At the heart of this site sat the target's N-terminal methionine, with four residues of the nanobody's CDR3 gathered around it. The target was a BlaI/MecI/CopY family transcriptional regulator from an unclassified Streptomyces, and the binder was a 125-residue VHH.

Target sequence: MRQLGELEAEIMNRLWAWGRPATARDVLTDINKKRPVAYSTVKTVAEILYGKGMLRREKEGRAWVYEPTCTRQQYTAALMQEALGSNPDPAGALLSFVEQMAPAEADALRAALRAAKRRSEA

Starting nanobody: QVQLQESGGGLVQPGGSLRLSCAASGFTIRYRDMGWFRQAPGKEREFVAASSARDGSTNYADSVKGRFTISTDNAKNTVYLQMNSLNSGDTAVYYCAALLPFYPDPRNPNAVDYWGQGTQVTVSS

The predicted pose of the binder on its target:
């Protein structure tokens, strides 16, 4: 699984934040508040994201309406799992990850593990 | 570098059986949902089977249920497709696929993160 490029991330971050389907024009309008980008460029990258499985689309009139196939949290978890799966010693990688954590992060991890255990036992 | 290499395709008579293998390199299949798709001449690539890395559950296209079985061997980093009771409608190039872990519908080709090279299966008298 590949990391997002710059414009890909700008599109995904907006769609994740909005929590609703949107057109390439909607995304363009918002990006253009900060910097100019051509409509054709945003449309092309949205179609690349669709082809990569990051977006799904439906035709509404003459325009595609896009929405993410996953949450931001699911995407982040997938990147973490891929990093783990490419390591020949996943247990060692996890140990190193935990050893580098600040105390607040370690507390959050323990809470997440307890929550995950409760869901699997429910 | 991620690679998926299929093998085991060939020519088989109707009613016969084949077992396809897909050797993965560059990642472990233990943490990745895996699947098989196929493409007949002049048709779009279609879903055949998928296996969940989380719980081992399987999902099959209606046209192959009861005849095909997907399985995995984590020690060999290999996924298999056992194909029984083959008919002419099963003639296609078969592709191994590593699936995106978050994609809601594994039957959609857009759920595929990495494709294999493909292996030809021909069912003919």
């Amino acid at each position: 699984m590949r990391q997002l490029g710059e414009l890909e991330a700008e599109i995904m971050n907006r769609l994740w934040a909005w929590g609703r389907p949107a057109t390439a024009r909607d995304v363009l309008t918002d990006i253009n508040k900060k910097r100019p980008v051509a409509y054709s460029t945003v449309k092309t990258v949205a179609e690349i994201l669709y082809g990569k499985g990051m977006l799904r689309r439906e035709k509404e009139g003459r325009a595609w309406v896009y929405e993410p196939t996953c949450t931001r949290q699911q995407y982040t978890a997938a990147l973490m799992q891929e990093a783990l799966g490419s390591n020949p010693d996943p247990a060692g990688a996890l140990l190193s990850f935990v050893e580098q954590m600040a105390p607040a992060e370690a507390d959050a991890l323990r809470a997440a593990l307890r929550a995950a255990k409760r869901r699997s036992e429910a | 570098q991620v690679q998926l290499q299929e093998s085991g395709g060939g020519l088989v008579q109707p009613g016969g059986s084949l077992r396809l293998s897909c050797a993965a390199s560059g990642f472990t299949i233990r943490y990745r949902d895996m699947g098989w798709f196929r493409q007949a001449p002049g048709k779009e690539r279609e879903f055949v089977a998928a296996s969940s890395a989380r719980d081992g559950s399987t999902n099959y296209a209606d046209s192959v249920k009861g005849r095909f079985t997907i399985s995995t061997d984590n020690a060999k980093n290999t996924v298999y497709l056992q194909m029984n009771s083959l008919n002419s409608g099963d003639t296609a190039v078969y592709y191994c696929a590593a699936l995106l872990p978050f994609y809601p519908d594994p039957r959609n080709p857009n759920a595929v993160d990495y494709w294999g090279q493909g292996t030809q299966v021909t069912v003919s008298s």

CDR3 covered target M1 and the surface around G53, T69 and A78, while CDR1 leaned on the target helix at G85. Numbering runs sequentially along each chain and follows no antibody scheme. All structures and binding effects here were computed rather than measured, and they may be mistaken.

## Round 1: Y31W

Y31W enlarged a CDR1 ring that lay against target G85. The substitution was predicted to reduce affinity. The variant could not be placed reliably on the target, so there were no contacts to explain why, and the starting sequence remained the working design.

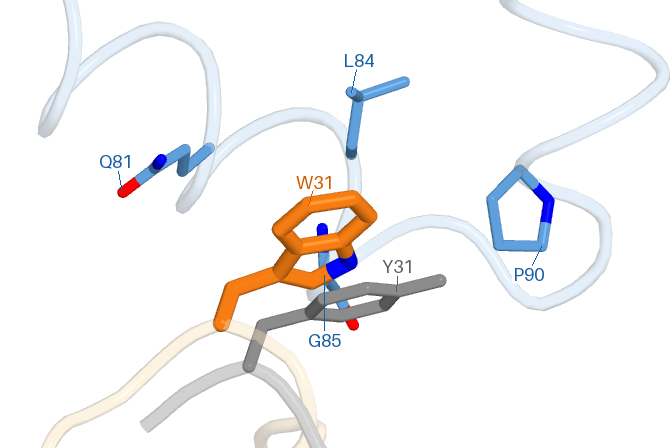
Y31W beside target Q81, L84, G85 and P90, with the old side chain gray, the new one orange and target residues blue. These views use one predicted model apiece and draw its polar contacts as dashes; the text goes by what most predictions agree on, which may be fewer bonds.

## Round 2: F27Y, P101D and F102W

Binder F27 had no lasting contact, P101 rested on target M1 and A78, and F102 on Q74 and A78. With F27Y, P101D and F102W together, the modelled binder was likely looser than the working design. No dependable complex emerged. A carboxylate beside nonpolar side chains may have been costly, but the three effects could not be separated.

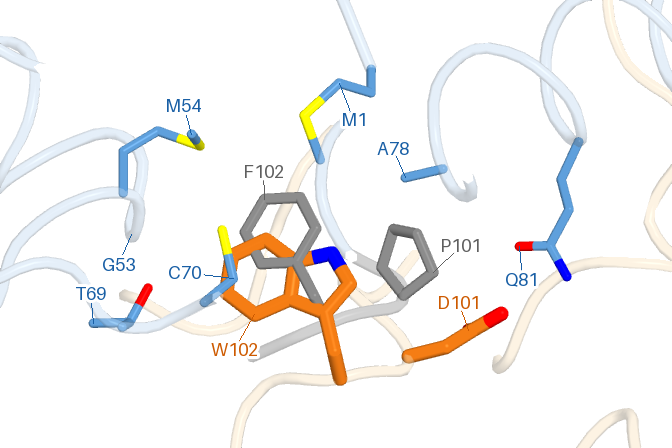
F102W and P101D among target residues including M1, C70 and A78.

## Round 3: R32P

R32P replaced a CDR1 arginine that only grazed target M1 and E82. When it was introduced, the predicted complex was weaker. Its geometry was uncertain, but proline restricts the backbone and lacks an amide hydrogen, so it may have distorted the loop.

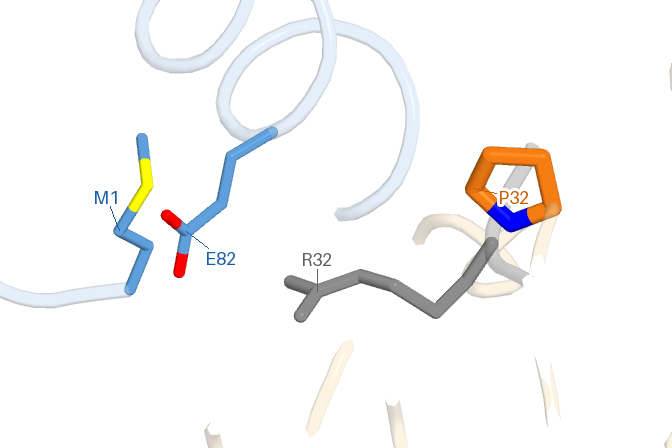
R32P laid onto the earlier design's pose, near target M1 and E82.

## Round 4: T28S

T28S took a methyl group from a CDR1 threonine that packed against target G85. According to the model, it likely enhanced binding, and it entered the working design.

The serine only brushed G85, so its own contacts did not explain the gain. Elsewhere, binder R32 now formed a salt bridge with target E82, and binder F102 also reached target M1 and C70. Perhaps losing the branched side chain let the loops settle better.

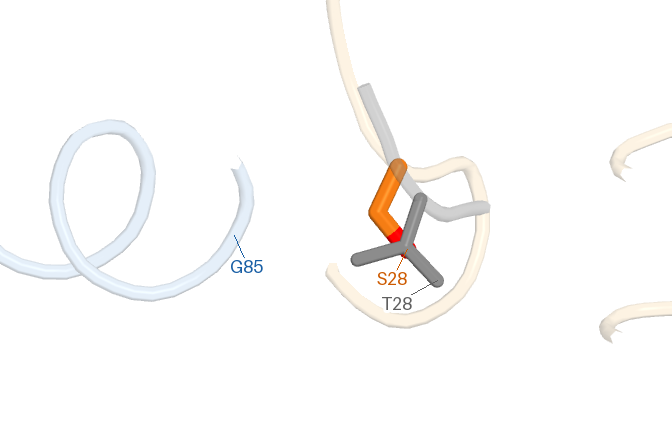
T28S next to target G85.

## Round 5: Y31R, R32L and F102N

Y31R, R32L and F102N altered, respectively, the ring on target G85, the salt bridge to E82, and the ring lodged among M1, C70, Q74 and A78. The combination was predicted to reduce affinity sharply. It gave no trustworthy pose, plausibly because two aromatic contacts and a charge pair disappeared at once.

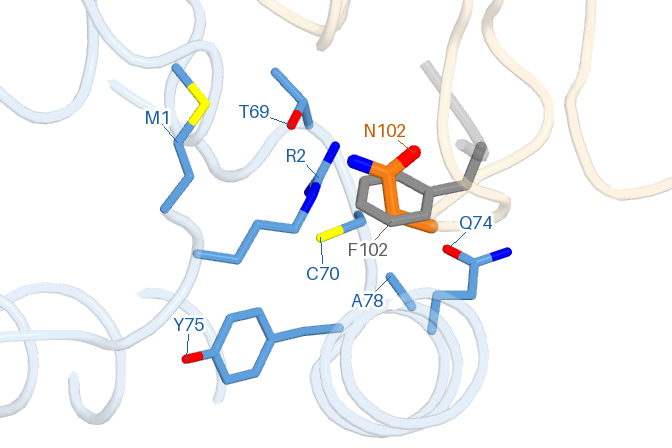
F102N amid target residues including M1, C70, Q74 and A78.

## Round 6: Y31W with S28

Y31W was tried again, now alongside S28, with the tyrosine still lying on target G85. The computed binder came out much looser than the working design. Its placement was again unresolved, so the nearby serine was apparently not enough to accommodate the indole.

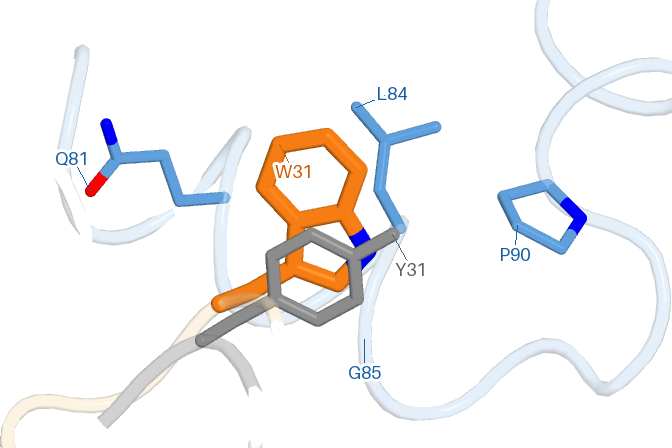
Y31W with target Q81, L84, G85 and P90.

## Round 7: F102G

F102G deleted the CDR3 side chain that touched target M1, C70, Q74 and A78. With glycine there, the modelled complex was far weaker, and it had no well-defined arrangement. This single mutation suggested that the phenyl ring was an anchor, although added loop flexibility could also have contributed.

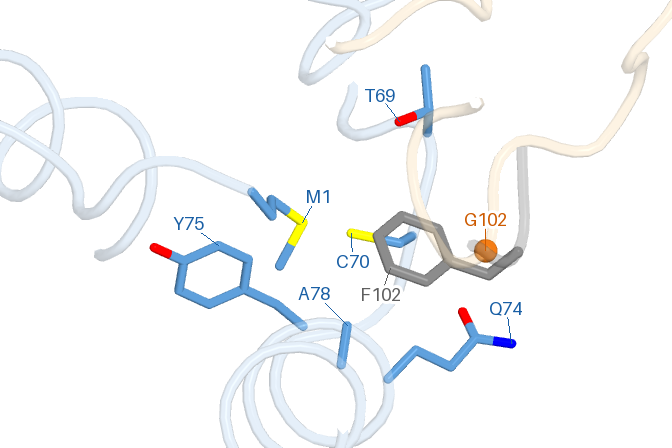
F102G overlaid on the earlier pose, with target residues including M1, C70, Q74 and A78.

## Round 8: F102L, P104D and N110G

F102L changed the same ring, P104D replaced a proline that skimmed target R56 and T69, and N110G removed an amide hydrogen-bonded to target Y50. The model indicated that together they likely diminished binding greatly. Without a credible structure, there was no telling whether leucine filled the ring's place or the aspartate reached R56.

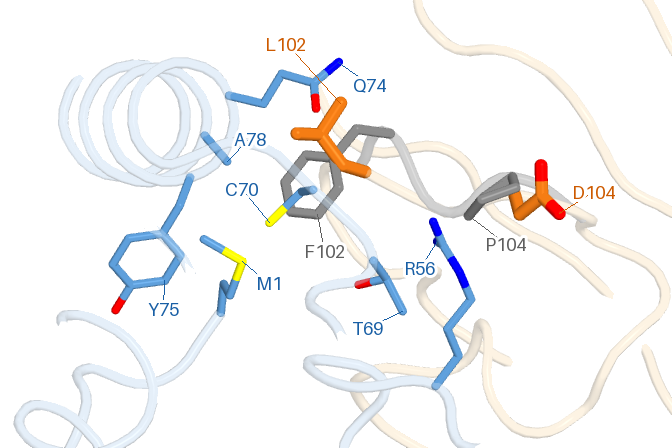
F102L and P104D superimposed on the earlier pose, near target M1, R56, T69 and A78.

## Round 9: R32M, Y103N and Y114W

Binder R32 paired with target E82, Y103 lay on target G53 and T69, and Y114 touched target M1 and R2 while hydrogen-bonding to the M1 backbone. The R32M, Y103N and Y114W substitutions were predicted to reduce affinity severely. The binding mode was left undetermined. Losing the charge, the ring or the hydroxyl could each have mattered.

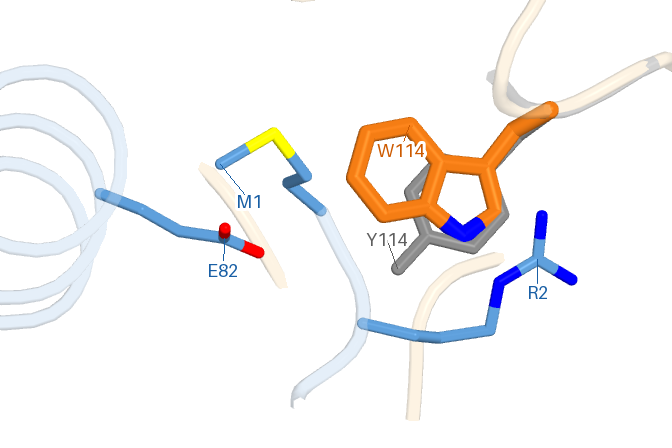
Y114W laid onto the earlier pose, beside target M1, R2 and E82.

## Round 10: R32P with S28

R32P returned, this time replacing an arginine salt-bridged to target E82. The variant was expected to bind more loosely than the working design. It could not be positioned with confidence, but proline had now been unfavorable with and without a bridge to lose, which hinted at a backbone cost.

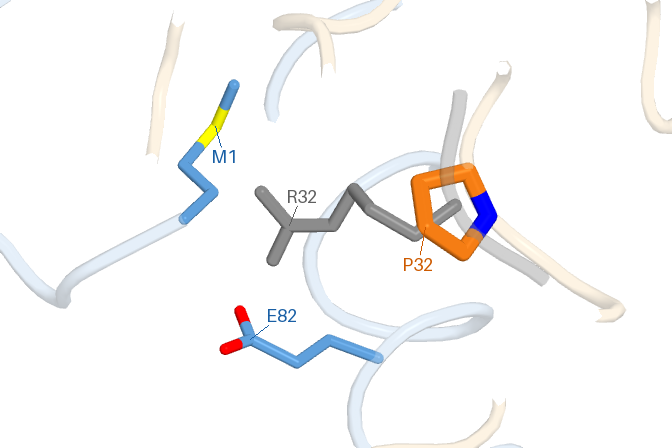
R32P near target M1 and E82.

## Round 11: L100I

L100I moved the branch point of a CDR3 side chain nestled against target M1 and G53. Once it was introduced, the computed complex was much weaker. No reliable contacts could be read. Since the two isomers share size and hydrophobicity, shape was the likely issue: branching next to the backbone may have crowded the loop or spoiled the fit.

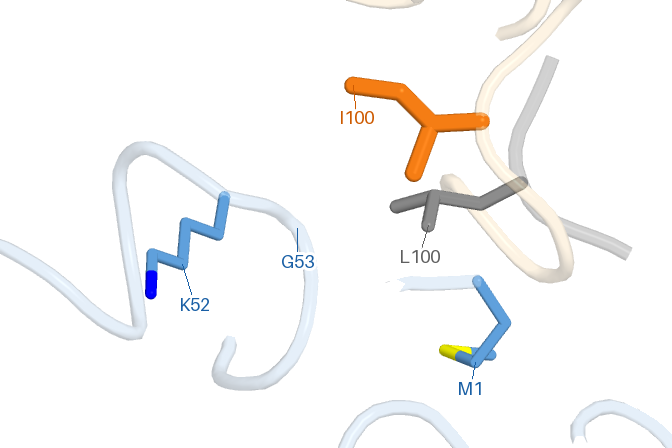
L100I with target M1, K52 and G53.

## Round 12: F27Y

F27Y, previously part of round 2, added a hydroxyl to a CDR1 ring that had no consistent contact with the target. By the model's account it likely enhanced binding, and it joined T28S in the working design.

The tyrosine hydrogen-bonded to the backbone of target Q81 and packed against E82 and G85, while binder S28 gained a backbone-to-backbone hydrogen bond with G85. These bonds probably fastened CDR1 to the helix. That seemed to outweigh changes at binder D113, which lost its backbone hydrogen bond to target R2 and came close to the similarly charged target E82.

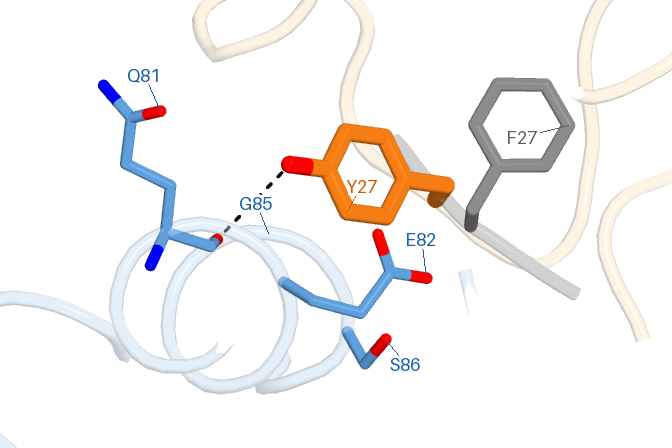
F27Y beside target Q81, E82, G85 and S86.

## Round 13: Y31W with Y27 and S28

Y31W now replaced a tyrosine that touched both G85 and P90 of the target. The substitution was predicted to reduce affinity and was not kept. This time the contacts were readable: the indole lay on target L84 and G85 but gave up P90, and binder D113 stopped packing against target M1. The new contact apparently did not repay those losses.

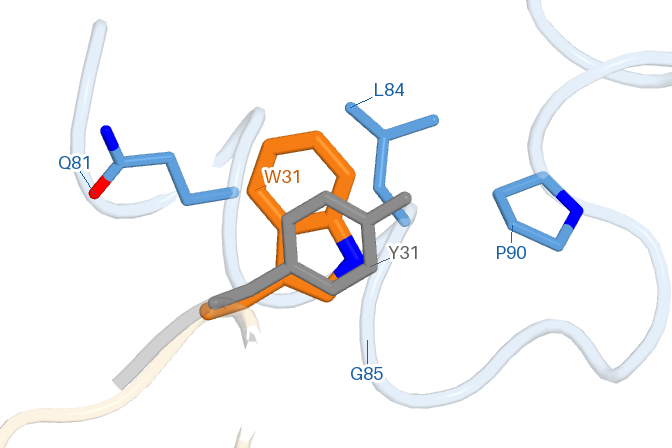
Y31W shown against target Q81, L84, G85 and P90.

## Round 14: Y27F, S28N and L100G

Y27F removed the hydroxyl from the residue bonded to target Q81, S28N changed the one whose backbone met G85, and L100G deleted the side chain on M1 and G53. The modelled binder was likely far looser than the working design. No convincing pose was found. Rounds 11 and 12 cast suspicion on positions 100 and 27, while the effect of S28N remained unknown.

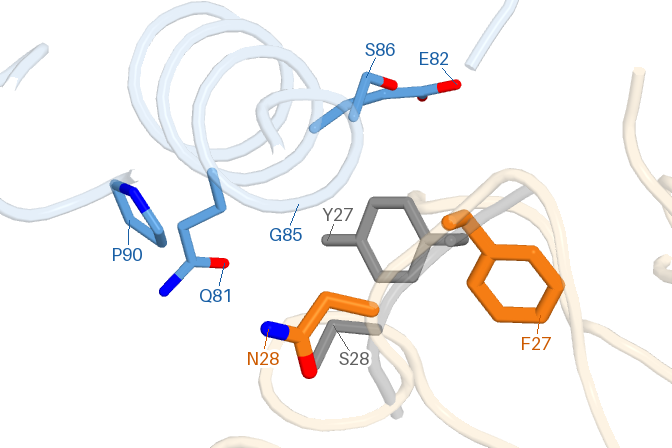
S28N and Y27F near target Q81, E82, G85, S86 and P90.

## Round 15: R30S, Y31W and R54K

Y31W, at the ring on target G85 and P90, came with R30S in CDR1 and R54K in CDR2, where neither arginine held a steady contact. When all three were introduced, the predicted complex was tighter, and they were carried forward.

The tryptophan now spanned target L84, G85 and P90, and binder F102 regained contact with target Q74. Binder S30 and K54 made no lasting contacts. Because Y31W alone had been unfavorable on this same background, one or both companions evidently helped, perhaps by letting CDR1 seat the indole differently.

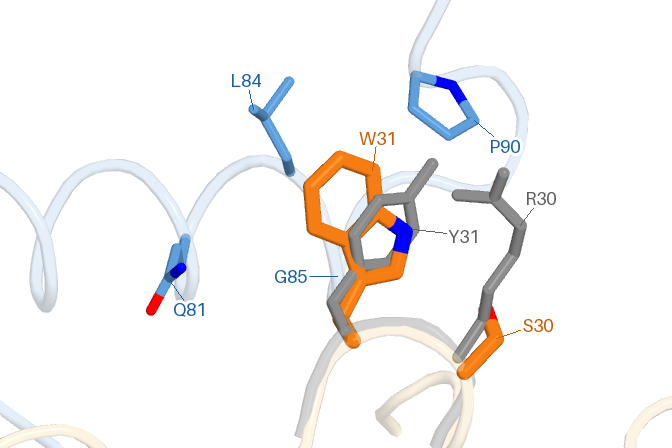
Y31W and R30S with target Q81, L84, G85 and P90.

## What the target wants

The best design carried F27Y, T28S, R30S, Y31W and R54K. It was predicted to bind far better than the start, with a confidently modelled interface.

Final nanobody: QVQLQESGGGLVQPGGSLRLSCAASGYSISWRDMGWFRQAPGKEREFVAASSAKDGSTNYADSVKGRFTISTDNAKNTVYLQMNSLNSGDTAVYYCAALLPFYPDPRNPNAVDYWGQGTQVTVSS

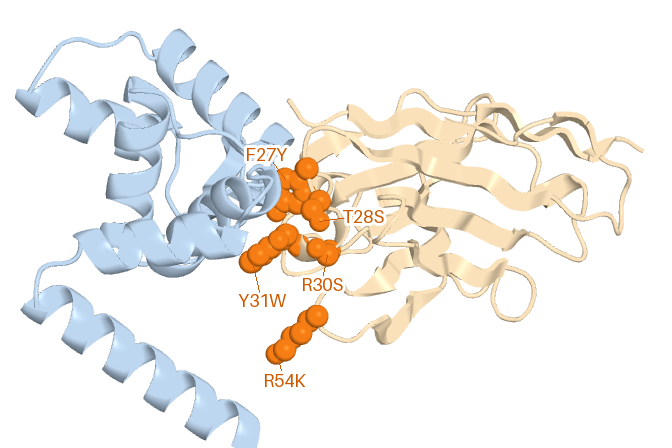
The whole final complex, with the target pale blue, the binder pale orange and side chains that differ from the start as orange spheres.

The predictions favored a grip on two patches. Around target M1, they preferred the original CDR3, most clearly leucine at 100 and phenylalanine at 102. Binder P101, Y103 and P104 added packing, and N110, D113 and Y114 supplied hydrogen bonds, though none of these was tested alone.

On the target helix, where G85 leaves the backbone accessible, they favored a CDR1 with a hydrogen-bonding tyrosine at 27, a small serine at 28, an aromatic ring at 31 and an arginine at 32 facing target E82. Tryptophan at 31 was favored only in the company of R30S and R54K. The changes to avoid, by these predictions, were proline at 32, isoleucine at 100, loss of the ring at 102, and stripping several established contacts at once.